# Side-chain variants of a minibinder against an HxlR family transcriptional regulator

The target, an HxlR family regulator from the Terrabacteria group: MTRSRARDTNVCGVTAAIAVIDGKWKTALLWLLEPGPCRPGELRRRLPGLSEKVLTQALREMESDGLVHREMHPGMPLKTEYSLTTFGRELSEALAPLSDWGHRRLARITDSSPVT

The starting binder, 73 residues long: SRDVRELSELFEQFAAAAGRIIGRARRDAEANPGNPALRREYEHTERVLMRTYREGLRVLGELIEEARRRAAQ

The two are predicted to dock like this:
Amino acid sequence: MTRSRARDTNVCGVTAAIAVIDGKWKTALLWLLEPGPCRPGELRRRLPGLSEKVLTQALREMESDGLVHREMHPGMPLKTEYSLTTFGRELSEALAPLSDWGHRRLARITDSSPVT
Amino acid sequence: SRDVRELSELFEQFAAAAGRIIGRARRDAEANPGNPALRREYEHTERVLMRTYREGLRVLGELIEEARRRAAQ
């Protein structure tokens, strides 16, 4: 009686958002950076299954695309933070309807999924 | 499938938003011909957003085809 909507031919909004960004982790990183700058360690802790190597590659690609800005703060140890650029924030906003659709769908599955 | 229709509509909303972003960058560059950095920003913005759009079309097409295969079984 706990049949999930995973058997439908549905497409998860998270998958659609990932497809629009070209990469599994880039959409999630845009969402995590929305509130403000983050260090790589914090991003990794919030994304279980994301290795340091994959995170570094994704952030470098996003920097090359002009979506994020990397700031290094001198000191011991050296502190690196990533934040959204103006273009990165514009892209995040353009993706918001897809993201909202995905979150609403997950909430329906979690809260009141039909037992069918 | 209803989910495919809804995603298609939301993808069109993305395309419209991307078009507005590209158009804004183009107008800024055209208004400031003495600033070649703005031309480069426009071209880069267009390139990234068009790549994103093409990837979205590819994945949406794959999802439509998968839905057809499941319905045929």

The binder laid two helices across a mostly helical site. Target Val20, Phe87, Leu91, Ala94, Leu95, Pro97, Leu98 and Trp101 supplied a hydrophobic surface, while target Asp65, Glu90 and Arg105 formed salt bridges with binder Arg51, Arg24 and Asp3, respectively.

All structures and outcomes here are computed predictions, unverified by experiment. Each mutation was made in the best design so far, the parent, and compared with it.

## Trial 1: p.Val48Asn

Binder Val48, in helix 2, rested against target Asp65 and Phe87. For p.Val48Asn, predicted affinity was far lower than the parent's. The variant could not be placed reliably on the target, but a polar amide was probably a poor substitute for valine's methyl groups beside an aromatic ring.

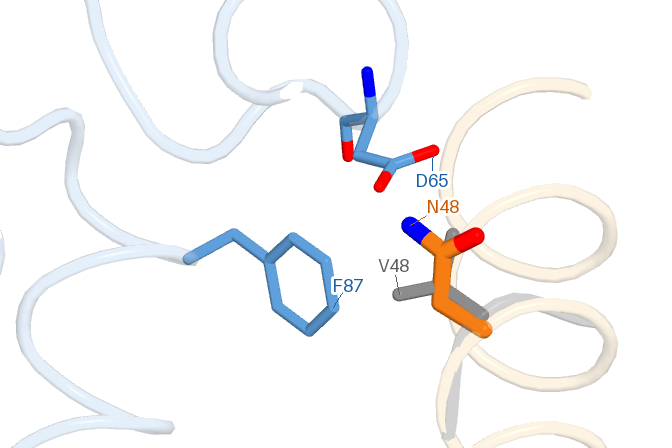
Binder p.Val48Asn is overlaid on the parent's pose beside target Asp65 and Phe87, with the old side chain gray, the new one orange and target residues blue. These views use one predicted model apiece and draw its polar contacts as dashes; the text goes by what most predictions agree on, which may be fewer bonds.

## Trial 2: p.His44Arg

One turn earlier, binder His44 lay against target Asp65 and hydrogen-bonded to its backbone. The computed binding outlook for p.His44Arg was strongly positive, and this variant became the parent.

Arg44 gave up the hydrogen bond but lay along both target Asp65 and the loop residue Gly66. Elsewhere, binder Ile21 gained contact with target Phe87, and binder Thr52 lost target Val20. Arginine's reach and its positive charge near an aspartate may explain the gain, although it formed no salt bridge.

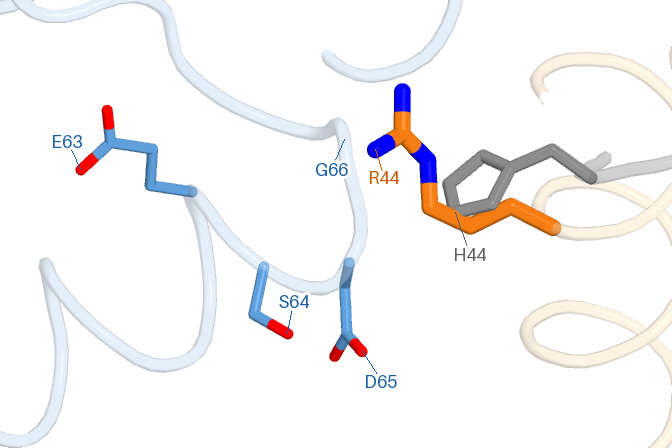
Binder p.His44Arg is shown with target Glu63, Ser64, Asp65 and Gly66.

## Trial 3: p.Arg70Glu

Near the end of helix 2, binder Arg70 only grazed target Ala6 and Thr9. Once p.Arg70Glu was introduced, the modelled interaction persisted essentially unaltered, and the parent was kept. Glutamate brushed the same residues, suggesting a position too peripheral for charge to matter much.

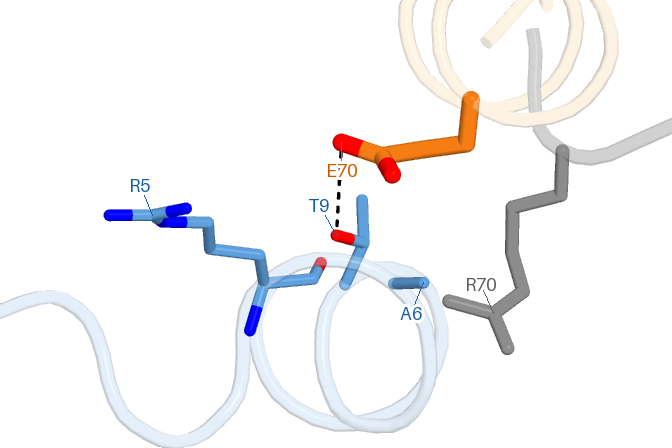
Binder p.Arg70Glu is shown with target Arg5, Ala6 and Thr9.

## Trial 4: p.Leu63Ile

Binder Leu63, in helix 2, made glancing contact with target Cys12 and Gly13. The mutation p.Leu63Ile seemed not to matter for predicted binding and was not retained. Isoleucine settled against target Ala16, apparently an even trade of minor contacts.

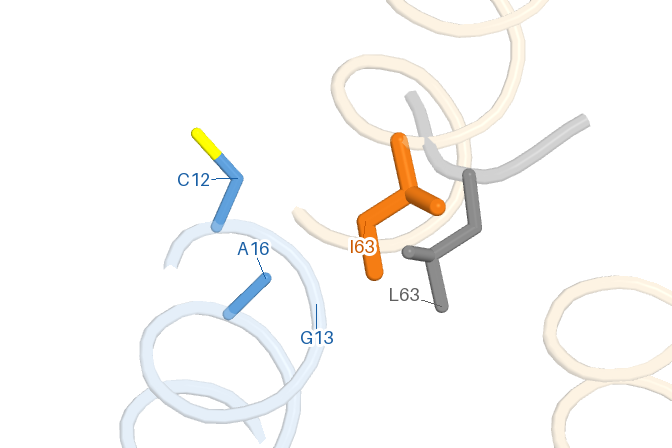
Binder p.Leu63Ile is shown with target Cys12, Gly13 and Ala16.

## Trial 5: p.Leu49Glu

Binder Leu49, in helix 2, leaned on target Phe87. With p.Leu49Glu, computed affinity fell far below the parent's. No dependable binding arrangement emerged. A likely cause was the cost of stripping water from a carboxylate to set it against a hydrophobic ring.

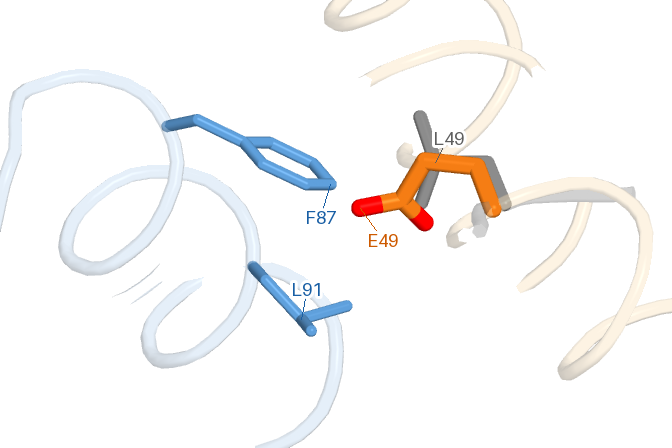
Binder p.Leu49Glu is overlaid on the parent's pose beside target Phe87 and Leu91.

## Trial 6: p.Leu10Ile

In helix 1, binder Leu10 nestled among target Pro97, Leu98 and Trp101. The predicted outlook for p.Leu10Ile was neutral, so leucine stayed. Isoleucine kept the same partners, although binder Phe14 lost contact with target Leu98. This patch seemed to accept either branching pattern.

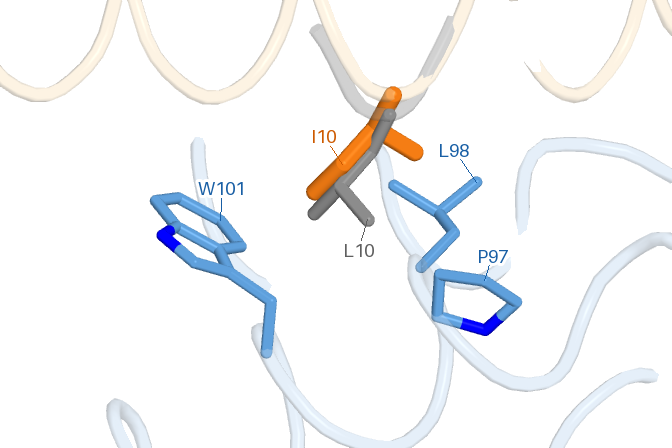
Binder p.Leu10Ile is shown with target Pro97, Leu98 and Trp101.

## Trial 7: p.Phe11Leu

The neighbouring binder residue, Phe11, touched target Val20 and Leu98. With p.Phe11Leu in place, the modelled interaction strengthened, and the mutation was carried forward alongside p.His44Arg.

Leu11 kept only the Leu98 contact. Binder Glu55 now met target Val20 and binder Arg2 met target Arg108, while binder Ala17 lost target Ala94. The smaller, still hydrophobic side chain may have let the helices seat more comfortably.

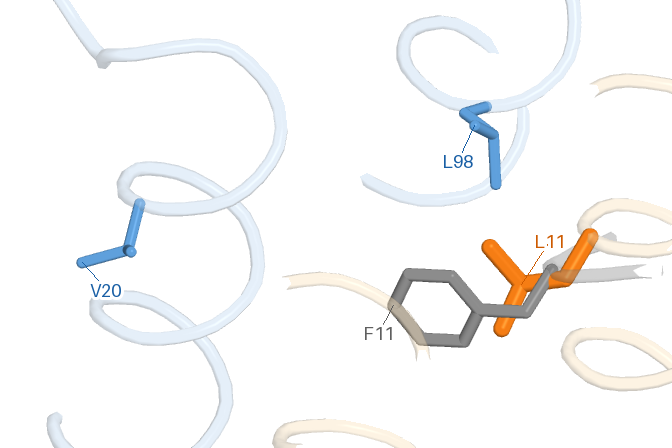
Binder p.Phe11Leu is shown with target Val20 and Leu98.

## Trial 8: p.Glu6Arg

Binder Glu6, in helix 1, lay against target Trp101 and hydrogen-bonded to it. The mutation p.Glu6Arg was predicted to hurt binding and was dropped.

Arg6 still touched Trp101, but without the hydrogen bond, as expected of a side chain that cannot accept one from the indole NH. Binder Arg2 also lost its contact with the like-charged target Arg108. The missing bond and extra positive charge near target arginines probably both contributed.

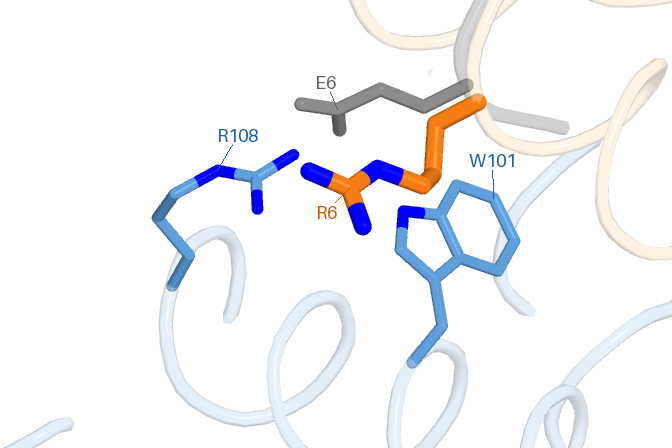
Binder p.Glu6Arg is shown with target Trp101 and Arg108.

## Trial 9: p.Leu7Glu

Binder Leu7, in helix 1, also pressed against target Trp101. Variant p.Leu7Glu had a much lower predicted affinity than the parent. Its position on the target was too uncertain to assign contacts, but the indole presumably needed a nonpolar partner here.

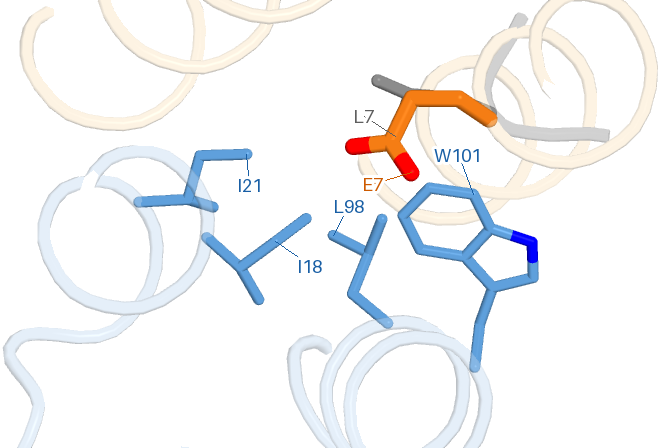
Binder p.Leu7Glu is overlaid on the parent's pose beside target Ile18, Ile21, Leu98 and Trp101.

## Trial 10: p.Thr45Ile

Binder Thr45, in helix 2, contacted target Phe87. For p.Thr45Ile, the computed binding outlook was neutral, and the parent stood. Isoleucine held the same contact while the binder shifted on the target, so added hydrophobicity brought no evident benefit.

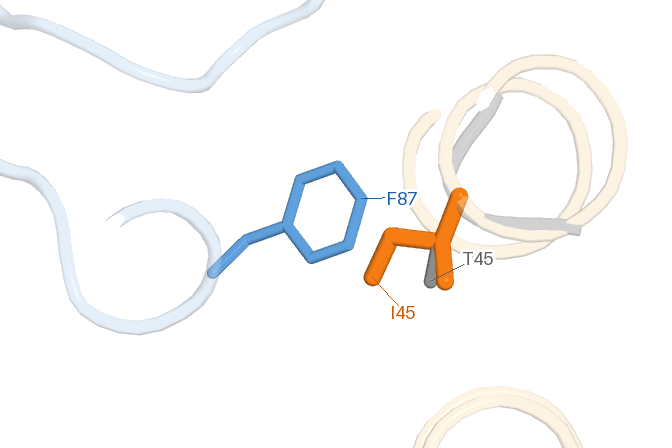
Binder p.Thr45Ile is shown with target Phe87.

## Trial 11: p.Leu7Tyr

This trial returned to binder Leu7, against target Trp101. After p.Leu7Tyr, the predicted interaction remained about as strong, and leucine was kept. Tyrosine reached both target Trp101 and Leu98, while binder Leu11 lost its own contact with Leu98. Unlike glutamate, the ring apparently supplied enough nonpolar surface, though it mostly redistributed the packing.

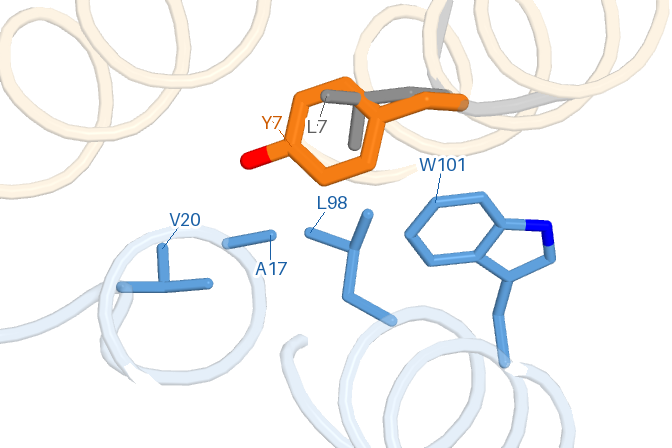
Binder p.Leu7Tyr is shown with target Ala17, Val20, Leu98 and Trp101.

## Trial 12: p.Arg24His

Binder Arg24, in helix 1, formed a salt bridge with target Glu90. The mutation p.Arg24His seemed to make little difference to computed binding and was not adopted. Histidine had no persistent target contact, suggesting that the bridge contributed little, as is common for ion pairs exposed to water.

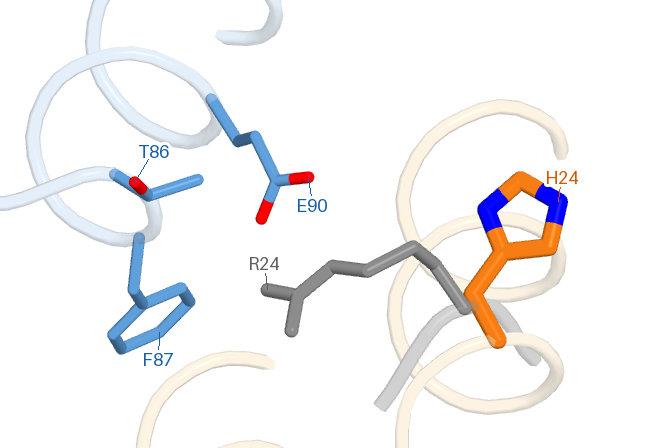
Binder p.Arg24His is shown with target Thr86, Phe87 and Glu90.

## Trial 13: p.Glu66Lys

Late in helix 2, binder Glu66 scarcely reached target Arg105. Predicted affinity with p.Glu66Lys was similar to that of the parent, which was retained. Lysine brought a like charge close to Arg105, but these flexible side chains may have been screened by solvent.

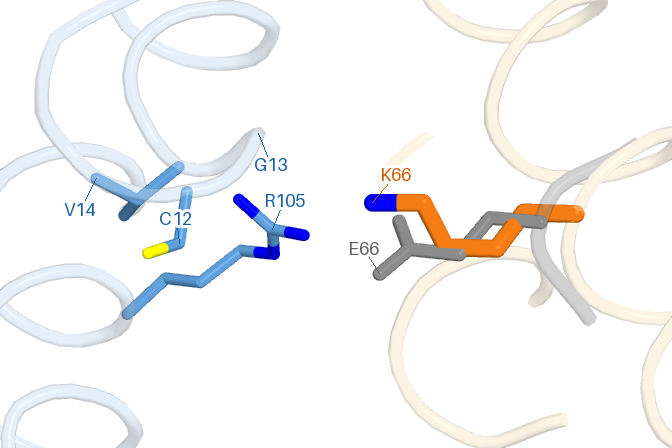
Binder p.Glu66Lys is shown with target Cys12, Gly13, Val14 and Arg105.

## Trial 14: p.Leu11Lys

The parent's Leu11 sat against target Leu98. The modelled binding outlook for p.Leu11Lys was strongly negative.

Lysine found no lasting target partner, and binder Asp3, Phe14 and Glu55 lost their packing with target Trp101, Leu98 and Val20, respectively. A new salt bridge from binder Glu6 to target Arg108 did not compensate. The charge probably unsettled the surrounding hydrophobic interface.

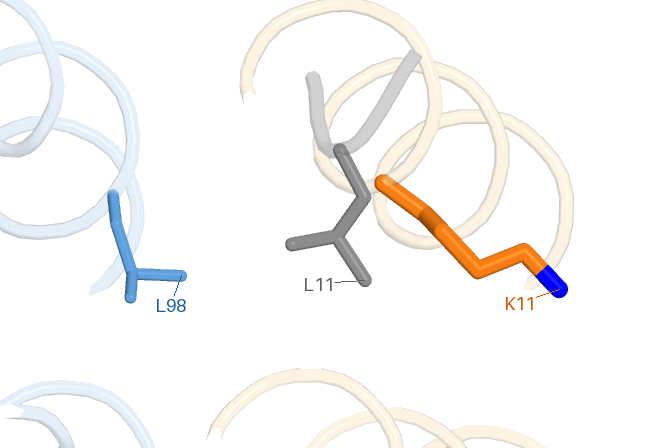
Binder p.Leu11Lys is shown with target Leu98.

## Trial 15: p.Val48Arg

Binder Val48 still touched target Asp65 and Phe87. Once p.Val48Arg was introduced, the predicted interaction weakened sharply, and no trustworthy placement was obtained. Despite the nearby aspartate, arginine fared poorly, as asparagine had, suggesting a need for a compact, nonpolar side chain.

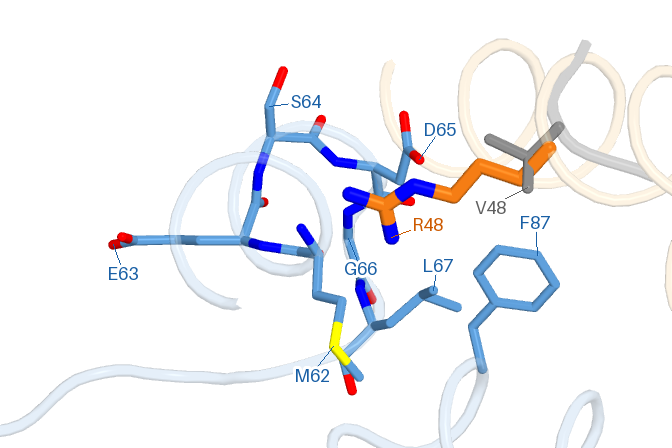
Binder p.Val48Arg is overlaid on the parent's pose beside target Met62 through Leu67 and Phe87.

## Trial 16: p.Leu11Glu

Here binder Leu11, against target Leu98, was exchanged for an acidic residue. The mutation p.Leu11Glu was predicted to hurt binding severely. Glutamate made no stable target contact and the binder shifted, with its Phe14 losing target Leu91 and its Glu55 losing target Val20. Taken with lysine, this suggested that neither sign of charge suited the position.

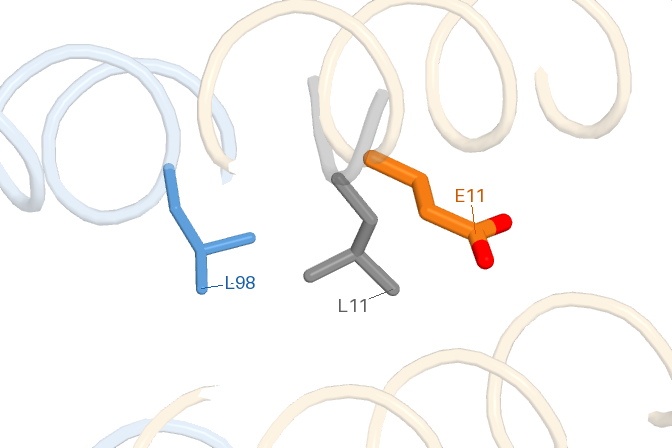
Binder p.Leu11Glu is shown with target Leu98.

## Trial 17: p.Leu11Asp

The shorter aspartate then replaced binder Leu11 opposite target Leu98. Computed affinity for p.Leu11Asp was far lower than the parent's. Asp11 held no consistent target contact, the binder moved, and its Arg2 and Glu55 lost their packing with target Arg108 and Val20, respectively. Shortening the side chain apparently did not relieve the cost of a charge here.

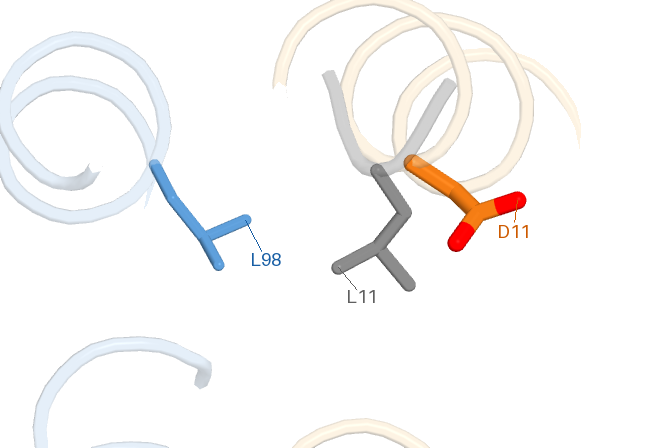
Binder p.Leu11Asp is shown with target Leu98.

## The best design: p.His44Arg + p.Phe11Leu

The top-ranked design carried p.His44Arg + p.Phe11Leu. It was predicted to bind far better than the start, and its interface was modelled with confidence.

Its sequence: SRDVRELSELLEQFAAAAGRIIGRARRDAEANPGNPALRREYERTERVLMRTYREGLRVLGELIEEARRRAAQ

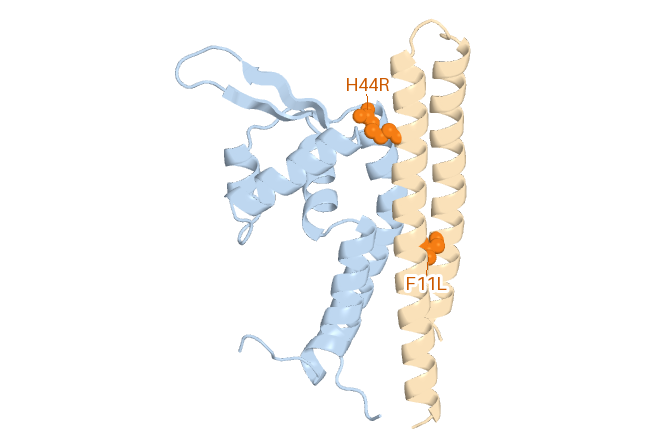
The final complex is shown with the target pale blue, the binder pale orange and the side chains changed by p.His44Arg + p.Phe11Leu as orange spheres.

## What this target wants from a binder

The predictions favored nonpolar cover for two target patches. On helix 1, binder Leu7, Leu10 and Leu11 covered the region around target Leu98 and Trp101. Position 7 tolerated tyrosine, position 10 tolerated isoleucine, and position 11 preferred leucine to phenylalanine. Binder Phe14 extended this packing to target Leu91, Ala94 and Leu95, but was never varied. On helix 2, a compact Val48 and a hydrophobic Leu49 suited target Phe87, with either threonine or isoleucine at binder position 45.

Among polar residues, the predictions favored arginine at binder position 44, beside target Asp65 and Gly66, and glutamate at position 6, hydrogen-bonded to target Trp101. The salt bridges from binder Asp3 and Arg51 were present in the best design but went untested, while binder positions 24, 63, 66 and 70 tolerated the substitutions tried.

The predictions argued against arginine at binder position 6, and most strongly against glutamate at 7 or 49, either charge at 11, and a polar or charged side chain at 48.